Target, outer membrane lipoprotein-sorting protein from Bacteroidales (possibly one domain of it): MKRLSMMLVAALLAVGGYAQTAKSVLDKAAATITAPQGVKANFKMSATSGSTSGTIAIKGKKFYATTPQATVWFDGKTQWTYMKNNDEVNVSNPTEAQLQAINPYNFINLYKRGYNYTINTTGKDYVVHLLANSGERKIKELFVTVDKKNYQPKQVKMLHGKKWTTFDISNIKKEKLADGQFRFNSKDFPKAEIIDLR

Starting binder, a nanobody numbered sequentially along the chain: EVQLVESGGGLVQAGGSLRLSCAASGFTVSDEDMYWYRQAPGKEREWVAAIYDDGSTHYADSVKGRFTISRDNSKNTVYLQMNSLKPEDTAVYYCNVLIDGFFGSSREYWGQGTQVTVSS

Structure prediction before any mutation:
Amino acid sequence: MKRLSMMLVAALLAVGGYAQTAKSVLDKAAATITAPQGVKANFKMSATSGSTSGTIAIKGKKFYATTPQATVWFDGKTQWTYMKNNDEVNVSNPTEAQLQAINPYNFINLYKRGYNYTINTTGKDYVVHLLANSGERKIKELFVTVDKKNYQPKQVKMLHGKKWTTFDISNIKKEKLADGQFRFNSKDFPKAEIIDLR
Amino acid sequence: EVQLVESGGGLVQAGGSLRLSCAASGFTVSDEDMYWYRQAPGKEREWVAAIYDDGSTHYADSVKGRFTISRDNSKNTVYLQMNSLKPEDTAVYYCNVLIDGFFGSSREYWGQGTQVTVSS
Repeated sequence: MKRLSMMLVAALLAVGGYAQTAKSVLDKAAATITAPQGVKANFKMSATSGSTSGTIAIKGKKFYATTPQATVWFDGKTQWTYMKNNDEVNVSNPTEAQLQAINPYNFINLYKRGYNYTINTTGKDYVVHLLANSGERKIKELFVTVDKKNYQPKQVKMLHGKKWTTFDISNIKKEKLADGQFRFNSKDFPKAEIIDLR
Repeated sequence: EVQLVESGGGLVQAGGSLRLSCAASGFTVSDEDMYWYRQAPGKEREWVAAIYDDGSTHYADSVKGRFTISRDNSKNTVYLQMNSLKPEDTAVYYCNVLIDGFFGSSREYWGQGTQVTVSS
């Protein structure tokens, strides 16, 4: 039974929303977190290895995230990762695959190509399932939970290898963010060791 | 330190065979999905094959049935057996892995590549 058969079954079982497609829901969800001046949110990340929570800010391609363990800056080209337990800052120019693995909103750069999708409309939220259609994709499977009323993404689950990572997202707010927030400043971390991996 | 070192490339006539090796260090190959890519002159790098940590294998349509990816966990090495080689298989072949890091971040590693040249 293929994706098309699943959609036909879902259309027979769902109430009030049968015309809604997975792509339409993802397009609307992506629009809620795209703001030229910036977006901030809270998150909780859960994986087999443990959990953490923090804040993320996004402006275009730029992002900033912080947790008790680390802070990440990305200015569109260069990534800095401050490891608080080591007092070290790693500097790199990440590949597209690396960017896709670290930002829970990065699904907006993934879903348009290389995935087959289905949608479950019967619960409290929309749940879109993305399944990679080739062995090329390093993120093999995603579930994106989207609020039915405002289309904000509430949860992203990602399968990489055998490991599931869950991001629970809340308090999404559009906010004017300065470009300087997305760059590491060594004056703020005068004792940190800089490890340039570029 | 993670390193990937490819070997086994060379010049071969069309219809021939080669076996590429990717010796890995700094991680265990059976814990990760391992990939082969190739890049022909003037073209974009393209995916060729993958062996997942569960042992399942996956291939691009252009090589399916002719190439076989495998690994030897005791040698921490991944192989690409290339049979029925064609001139269009001429490329530099790269081994690749994406290893998970902190906060969902990952580091992507590439080997230096090994040249395969298939003459007609």

Everything reported below, structures and binding outcomes alike, was judged by computer model and never measured in the lab.

## Variant 1: N96G and E108D

Honestly, the N96G/E108D mutant looked like a step backward from the baseline, here the starting design, in the predictions. Both residues sit in the binder's CDR3. N96 had hydrogen-bonded to target K138, while E108 formed a salt bridge with K138, hydrogen-bonded to T95 and lay against Q98. The variant's pose was not reliable enough to read new contacts. Glycine has no side chain to replace N96's polar one, which may have contributed; aspartate at least kept the negative charge. Neither replacement was carried forward.

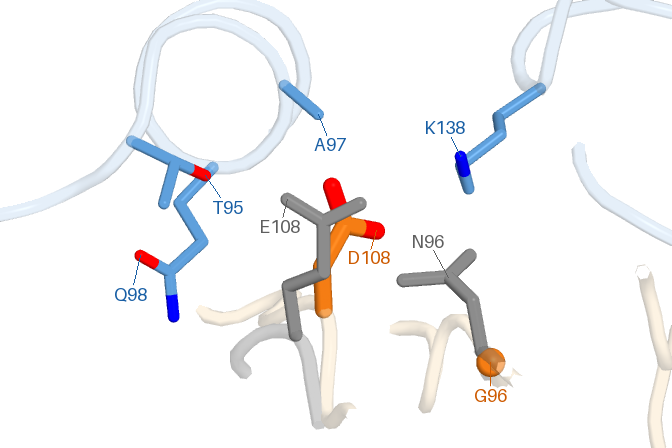
Close-up of N96G and E108D laid onto the earlier pose, with the old side chains gray, the new ones orange and target residues T95, A97, Q98 and K138 blue. Throughout, dashed lines are the polar contacts of just the one model drawn; a bond that most other predictions lack is treated as absent in the text.

## Variant 2: Y35N and G104H

Carrying Y35N and G104H, the binder was predicted to bind worse than the baseline. Y35, in CDR1, had rested against target K138. G104, in CDR3, had made only slight contact with A101 and I102 on a target helix. The model gave no dependable placement for either new side chain. Asparagine is smaller than tyrosine and has no ring, so it probably covered K138 less well. The effect of histidine at 104 could not be separated. The baseline stayed as it was.

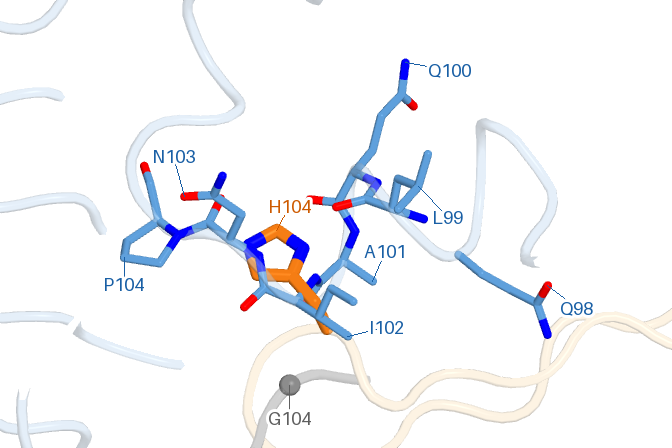
Close-up of G104H laid onto the earlier pose, near target residues A101 and I102.

## Variant 3: Y35W and R107K

Logged against the baseline, Y35W with R107K: predicted worse. Y35 was again the CDR1 residue against target K138, and R107, in CDR3, had contacted L197 in a target loop. Lysine preserved the positive charge at 107, and tryptophan preserved an aromatic ring at 35. Tryptophan is bulkier than tyrosine and may have fitted poorly, but the pose was too uncertain to show it. Both original residues were kept.

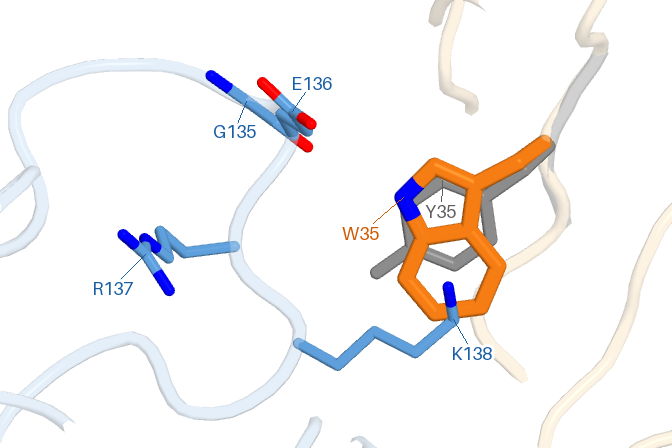
Close-up of Y35W laid onto the earlier pose, beside target residues G135, E136, R137 and K138.

## Variant 4: F102L and F103H

Honestly, the F102L/F103H mutant looked like another step backward, as far as the model could tell. These neighbors sit in CDR3. F102 had covered target Q69, while F103 had nestled among F43, M45 and A65 on the target's strands. No trustworthy pose emerged for the pair. Histidine is more polar than phenylalanine, so it likely suited that greasy patch less well. How much F102L added was unclear, and neither change was adopted.

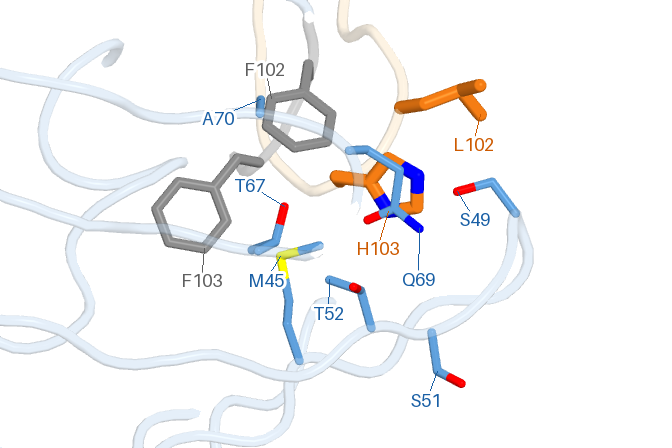
Close-up of F102L and F103H, with target residues including M45, T52, Q69 and A70.

## Variant 5: Y52L and F103L

Carrying Y52L and F103L, the binder was expected to bind worse than the baseline. Y52, in CDR2, had used its side chain to hydrogen-bond to the backbone of target G135 while lying against K140. F103 had filled the patch formed by F43, M45 and A65. The new contacts could not be read with confidence. Leucine is greasy but lacks an aromatic ring, and at 52 it also lacks tyrosine's hydroxyl. Either loss could have mattered. The baseline was unchanged.

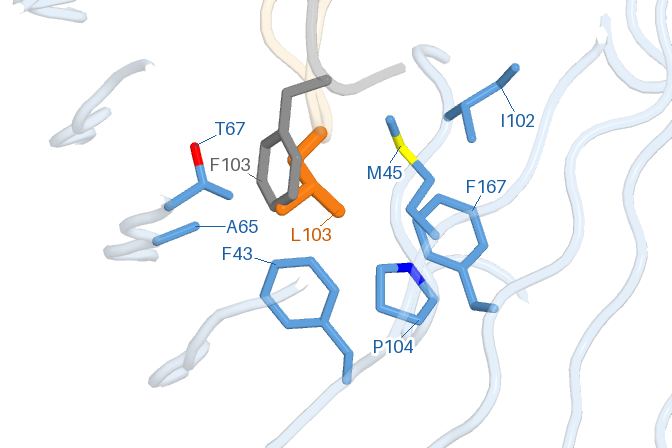
Close-up of F103L near target residues F43, M45, A65 and I102.

## Variant 6: D31E and D53H

Logged against the baseline, D31E with D53H: predicted better. In CDR1, D31 had made no steady contact with the target; E31 now just reached K162. In CDR2, H53 lay against K162 as D53 had. Elsewhere F102 gained contact with M83, while the backbone hydrogen bond from S106 to Q98 disappeared. Glutamate's longer, negatively charged side chain plausibly suited the lysine, but the benefit of replacing D53 was not explained by its contacts. Both replacements were carried forward as a pair.

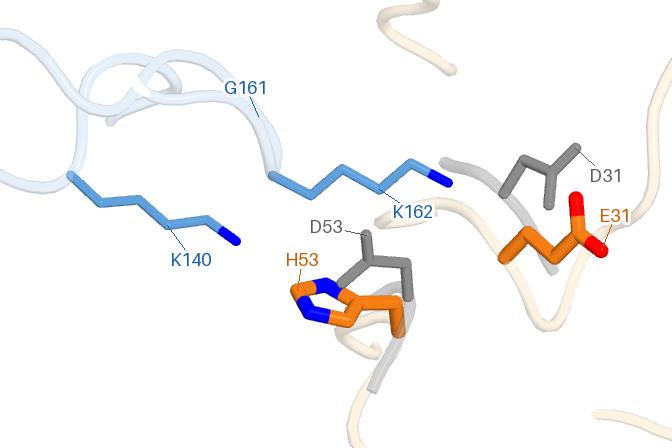
Close-up of D31E and D53H around target residues K140, G161 and K162.

## Variant 7: D33N and F102W

Honestly, the D33N/F102W mutant looked like a large step backward in the modelled comparison. D33, in CDR1, had formed a salt bridge with target K140. F102 had covered Q69, A70 and M83. The variant had no pose firm enough for reading its contacts. Asparagine is polar but uncharged, so it could not keep the salt bridge, a likely part of the loss. Tryptophan's separate effect remained unknown. D33 and F102 stayed in the baseline.

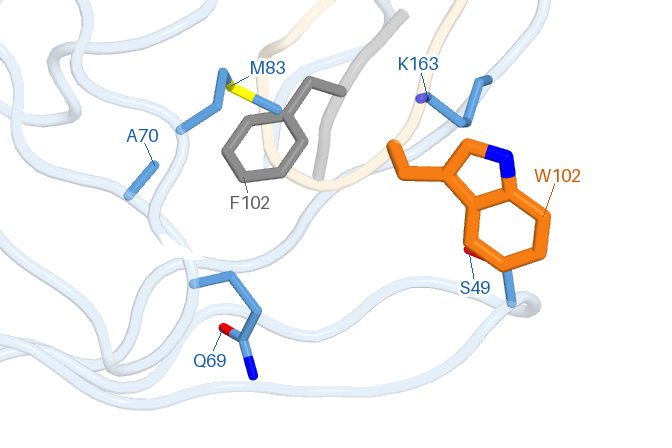
Close-up of F102W laid onto the earlier pose, near target residues S49, Q69, A70, M83 and K163.

## Variant 8: D33S and H53D

Carrying D33S and H53D, the binder was predicted to bind worse than the baseline. It also settled in a different pose. S33 hydrogen-bonded to target D179 through both its backbone and its side chain, in place of D33's salt bridge with K140. D53 formed salt bridges with K62 and R183 but also sat near the like charge of D179, whereas H53 had contacted K162. Losing the charge opposite K140 may have loosened the original arrangement. Neither replacement was kept.

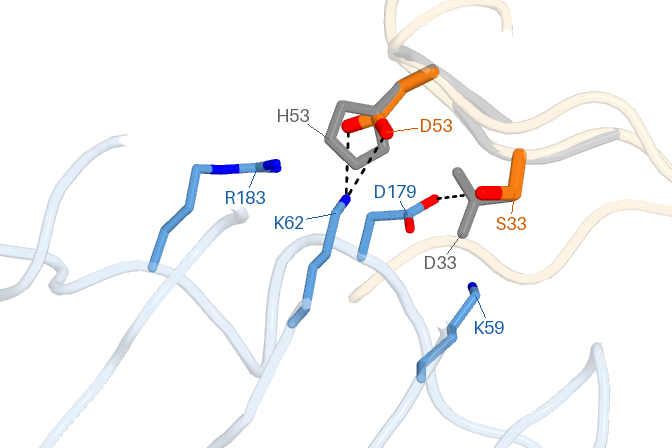
Close-up of D33S and H53D, with the old binder laid onto the new pose and target residues K59, K62, D179 and R183 drawn.

## Variant 9: D33G and Y35F

Logged against the baseline, D33G with Y35F: predicted far worse. D33 had paired its negative charge with target K140, and Y35 had rested against K138 from the same CDR1 loop. The model could not settle on a reliable arrangement for the variant. Glycine removed the charge entirely, which probably hurt. Phenylalanine retained the ring but dropped the hydroxyl, and its share of the damage could not be isolated. The baseline kept D33 and Y35.

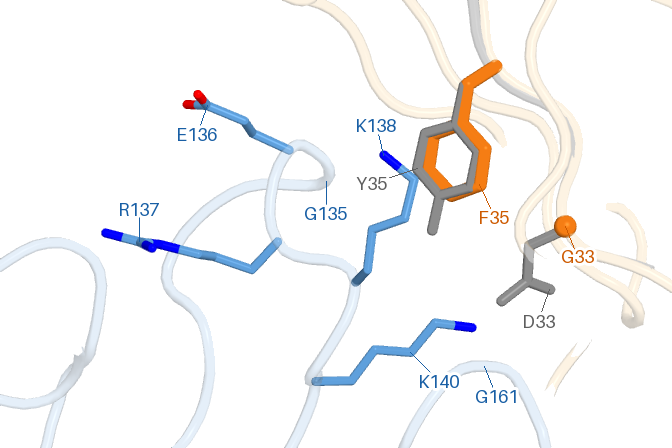
Close-up of D33G and Y35F laid onto the earlier pose, with target residues including K138, K140 and G161.

## Variant 10: F102L and F103Q

Honestly, the F102L/F103Q mutant looked like a step backward by the model's estimate. F102 had lain against target Q69, A70 and M83; L102 held no steady contact. F103 had covered M45, T52 and Q69; Q103 only grazed M45. Glutamine's polar side chain has no aromatic face, a plausible reason for the thinner contact there. Both losses pointed the same way, so neither could be singled out. The two phenylalanines remained.

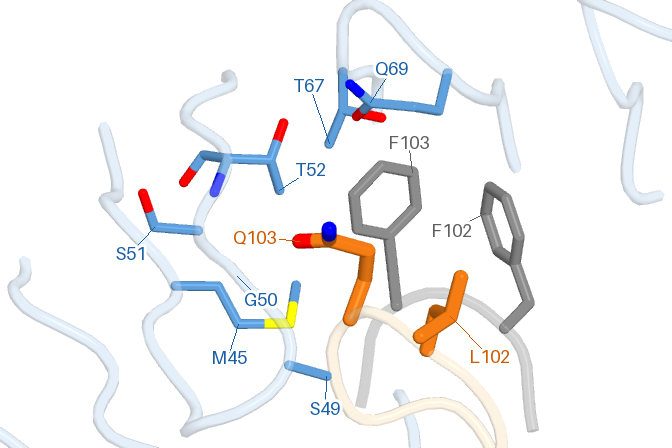
Close-up of F102L and F103Q around target residues M45, T52, Q69 and their neighbors.

## Variant 11: H58Q and E108A

Carrying H58Q and E108A, the binder was predicted to bind far worse than the baseline. H58, in CDR2, had rested on target G135. E108 had held a salt bridge with K138, a hydrogen bond to T95 and contact with Q98. The variant's pose was unreliable, so its new contacts stayed unknown. Alanine is small and uncharged and could not have replaced the salt bridge, a likely cost. The role of H58Q was not separable, and neither change advanced.

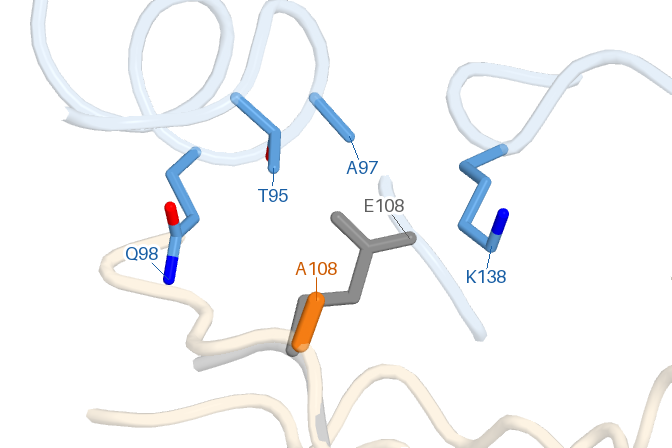
Close-up of E108A laid onto the earlier pose, near target residues T95, A97, Q98 and K138.

## Variant 12: Y52G and L98F

Logged against the baseline, Y52G with L98F: predicted worse. Y52 had lain against target K140, and G52 made no steady contact. L98, in CDR3, had touched K138 and H160; F98 kept H160 but traded K138 for A101. Y37, a framework residue, lost its hydrogen bond to K138. New contacts from H53 to G161 and from F102 to M45 and T52 did not offset the change overall. Glycine's missing side chain probably contributed. The baseline was retained.

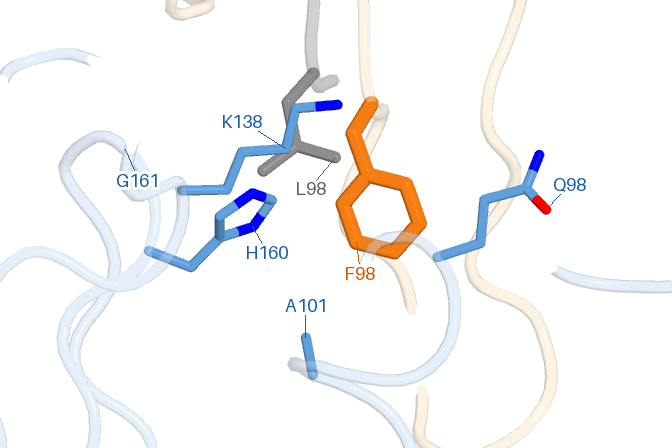
Close-up of L98F beside target residues Q98, A101, K138, H160 and G161.

## Variant 13: H58D and E108D

Honestly, the H58D/E108D mutant looked like an improvement, at least computationally. H58 had only rested on target G135. D58 used its side chain to hydrogen-bond to G135's backbone and also touched S134. D108 preserved the salt bridge with K138 and the contact with Q98, exchanging the hydrogen bond to T95 for one to Q98. The new polar contact at 58 may have helped, though the pair was not tested apart. Both replacements joined the baseline. E108D had also appeared in the first variant, so its effect may depend on its partner or the background.

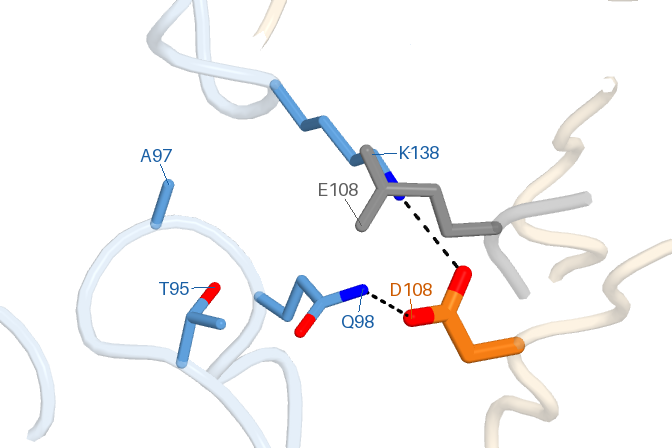
Close-up of E108D around target residues T95, A97, Q98 and K138.

## Variant 14: H53D and F103L

Carrying H53D and F103L, the binder was expected to bind far worse than the baseline. H53 had contacted target G161 and K162. F103 had spread across M45, G50, S51 and T52. No dependable pose showed what replaced those contacts. Leucine is smaller than phenylalanine and not aromatic, so it likely covered the strands less fully. Aspartate's charge should have tolerated K162, so its part in the result was unexplained. H53 and F103 were kept.

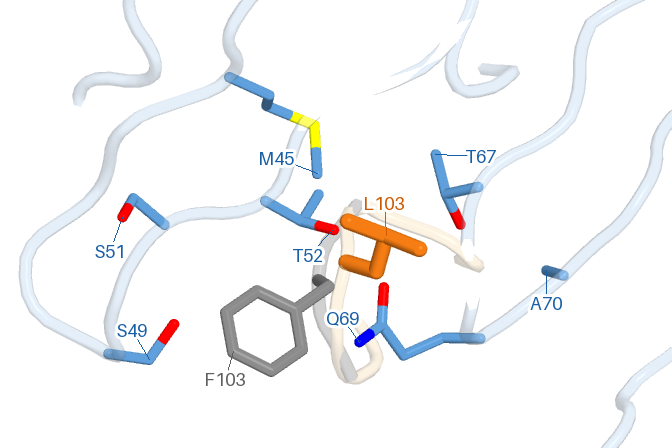
Close-up of F103L laid onto the earlier pose, with target residues including M45, S51, T52 and Q69.

## Variant 15: D58F and S105N

Logged against the baseline, D58F with S105N: predicted far worse. D58 had hydrogen-bonded to the backbone of target G135 and touched S134. S105, in CDR3, had contacted M83. The new side chains were not placed confidently. Phenylalanine cannot form a side-chain hydrogen bond, so the link to G135 was probably lost. Whether asparagine at 105 did further harm could not be told. The baseline retained D58 and S105.

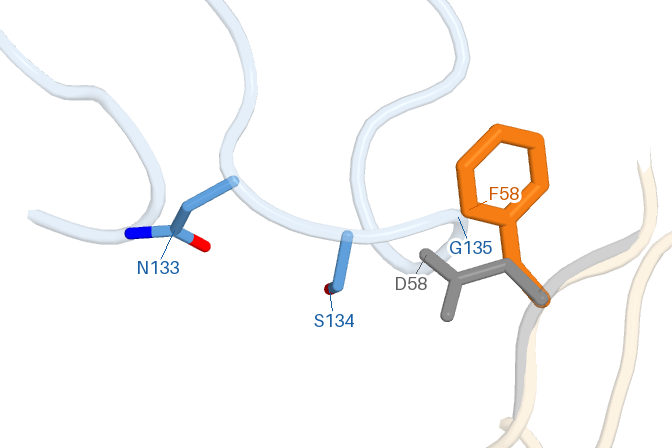
Close-up of D58F laid onto the earlier pose, beside target residues N133, S134 and G135.

## Variant 16: Y52D and D100L

Honestly, the Y52D/D100L mutant looked like a large improvement in the model's judgment. Y52 had hydrogen-bonded to G135's backbone and lain against target K140; D52 formed a salt bridge with K140 instead. In CDR3, D100 had hydrogen-bonded to H160, while L100 kept only nonpolar contact with it. L98 gained a backbone hydrogen bond to H160 and contact with Q98. Opposite charges at 52 and K140 offer a plausible reason, but the contribution of L100 was not isolated. Both replacements were carried forward.

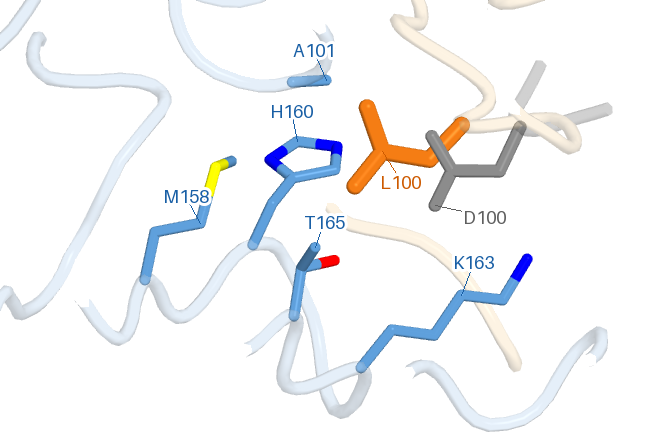
Close-up of D100L near target residues A101, M158, H160, K163 and T165.

## Variant 17: L98P and L100P

Carrying L98P and L100P, the binder was predicted to bind far worse than the baseline. L98 had touched target Q98, K138 and H160 and made a backbone hydrogen bond to H160; P98 retained only K138. P100 still contacted H160, as L100 had. Farther along CDR3, F102 lost M45, G50 and S51. Proline's side chain is smaller than leucine's, which may partly account for the reduced contact at 98. Neither proline was adopted.

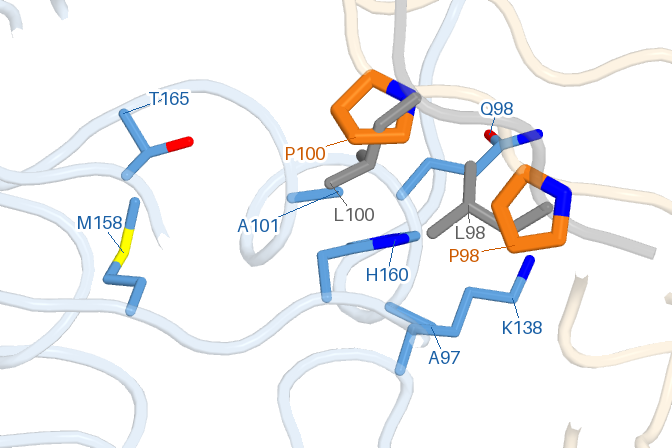
Close-up of L98P and L100P with target residues including Q98, A101, K138 and H160.

## Variant 18: H53D and F102L

Logged against the baseline, H53D with F102L: predicted worse. D53 gained a salt bridge with target K140 and kept contact with K162, though it gave up G161. F102 had spread over M45, S49, G50, S51, T52 and Q69, whereas L102 touched only M45. F103 picked up A70. Leucine's smaller, nonaromatic side chain probably left much of that surface uncovered, and the extra salt bridge did not make up for it. The baseline stood.

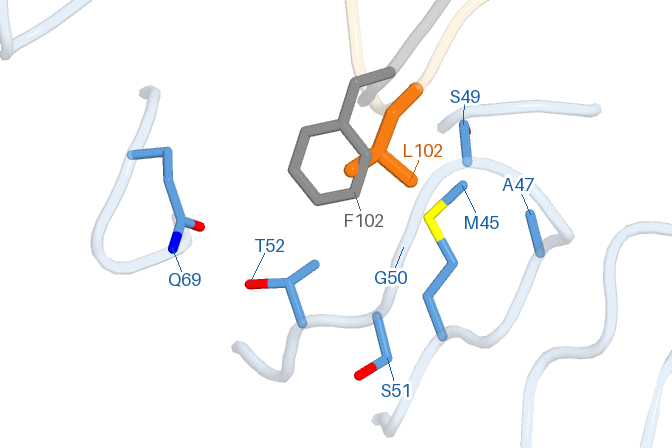
Close-up of F102L near target residues M45, S49, G50, S51, T52 and Q69.

## The best design

The best design overall was the baseline set by Y52D and D100L, which also carried D31E, D53H, H58D and E108D. It was predicted to bind far better than the starting binder.

Final binder: EVQLVESGGGLVQAGGSLRLSCAASGFTVSEEDMYWYRQAPGKEREWVAAIDHDGSTDYADSVKGRFTISRDNSKNTVYLQMNSLKPEDTAVYYCNVLILGFFGSSRDYWGQGTQVTVSS

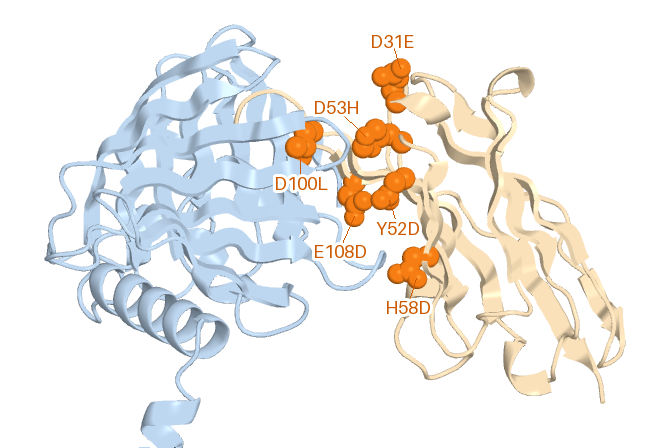
The whole final complex, target pale blue and binder pale orange, with the side chains that differ from the start as orange spheres.

## What this target wants from a binder

The predictions favor negative charge facing the target's lysines. D33 was best left alone: asparagine, serine and glycine each came with a worse prediction, though always alongside another change. Aspartate at 52 met K140 in the best design, and E31 ended in a salt bridge with K162. Position 108 needs an acid for K138; aspartate served in the best design, while alanine accompanied a large loss. Charge alone was not enough, however, since returning aspartate to 53 never accompanied a gain. Histidine is the safer choice there, for reasons the contacts leave open.

Over the target's strands, the predictions favor phenylalanine at both 102 and 103. Leucine at either, tryptophan at 102, and histidine or glutamine at 103 all appeared in weaker variants. Tyrosine at 35 likewise outlasted asparagine, tryptophan and phenylalanine.

Near G135, a small acid at 58 that can hydrogen-bond to the backbone looks preferable to glutamine or phenylalanine. Around H160, leucine at 98 and 100 is the favored pairing, and proline at both is best avoided. Because every variant changed two residues at once, these remain leads about single positions, and testing the replacements one by one would sharpen them.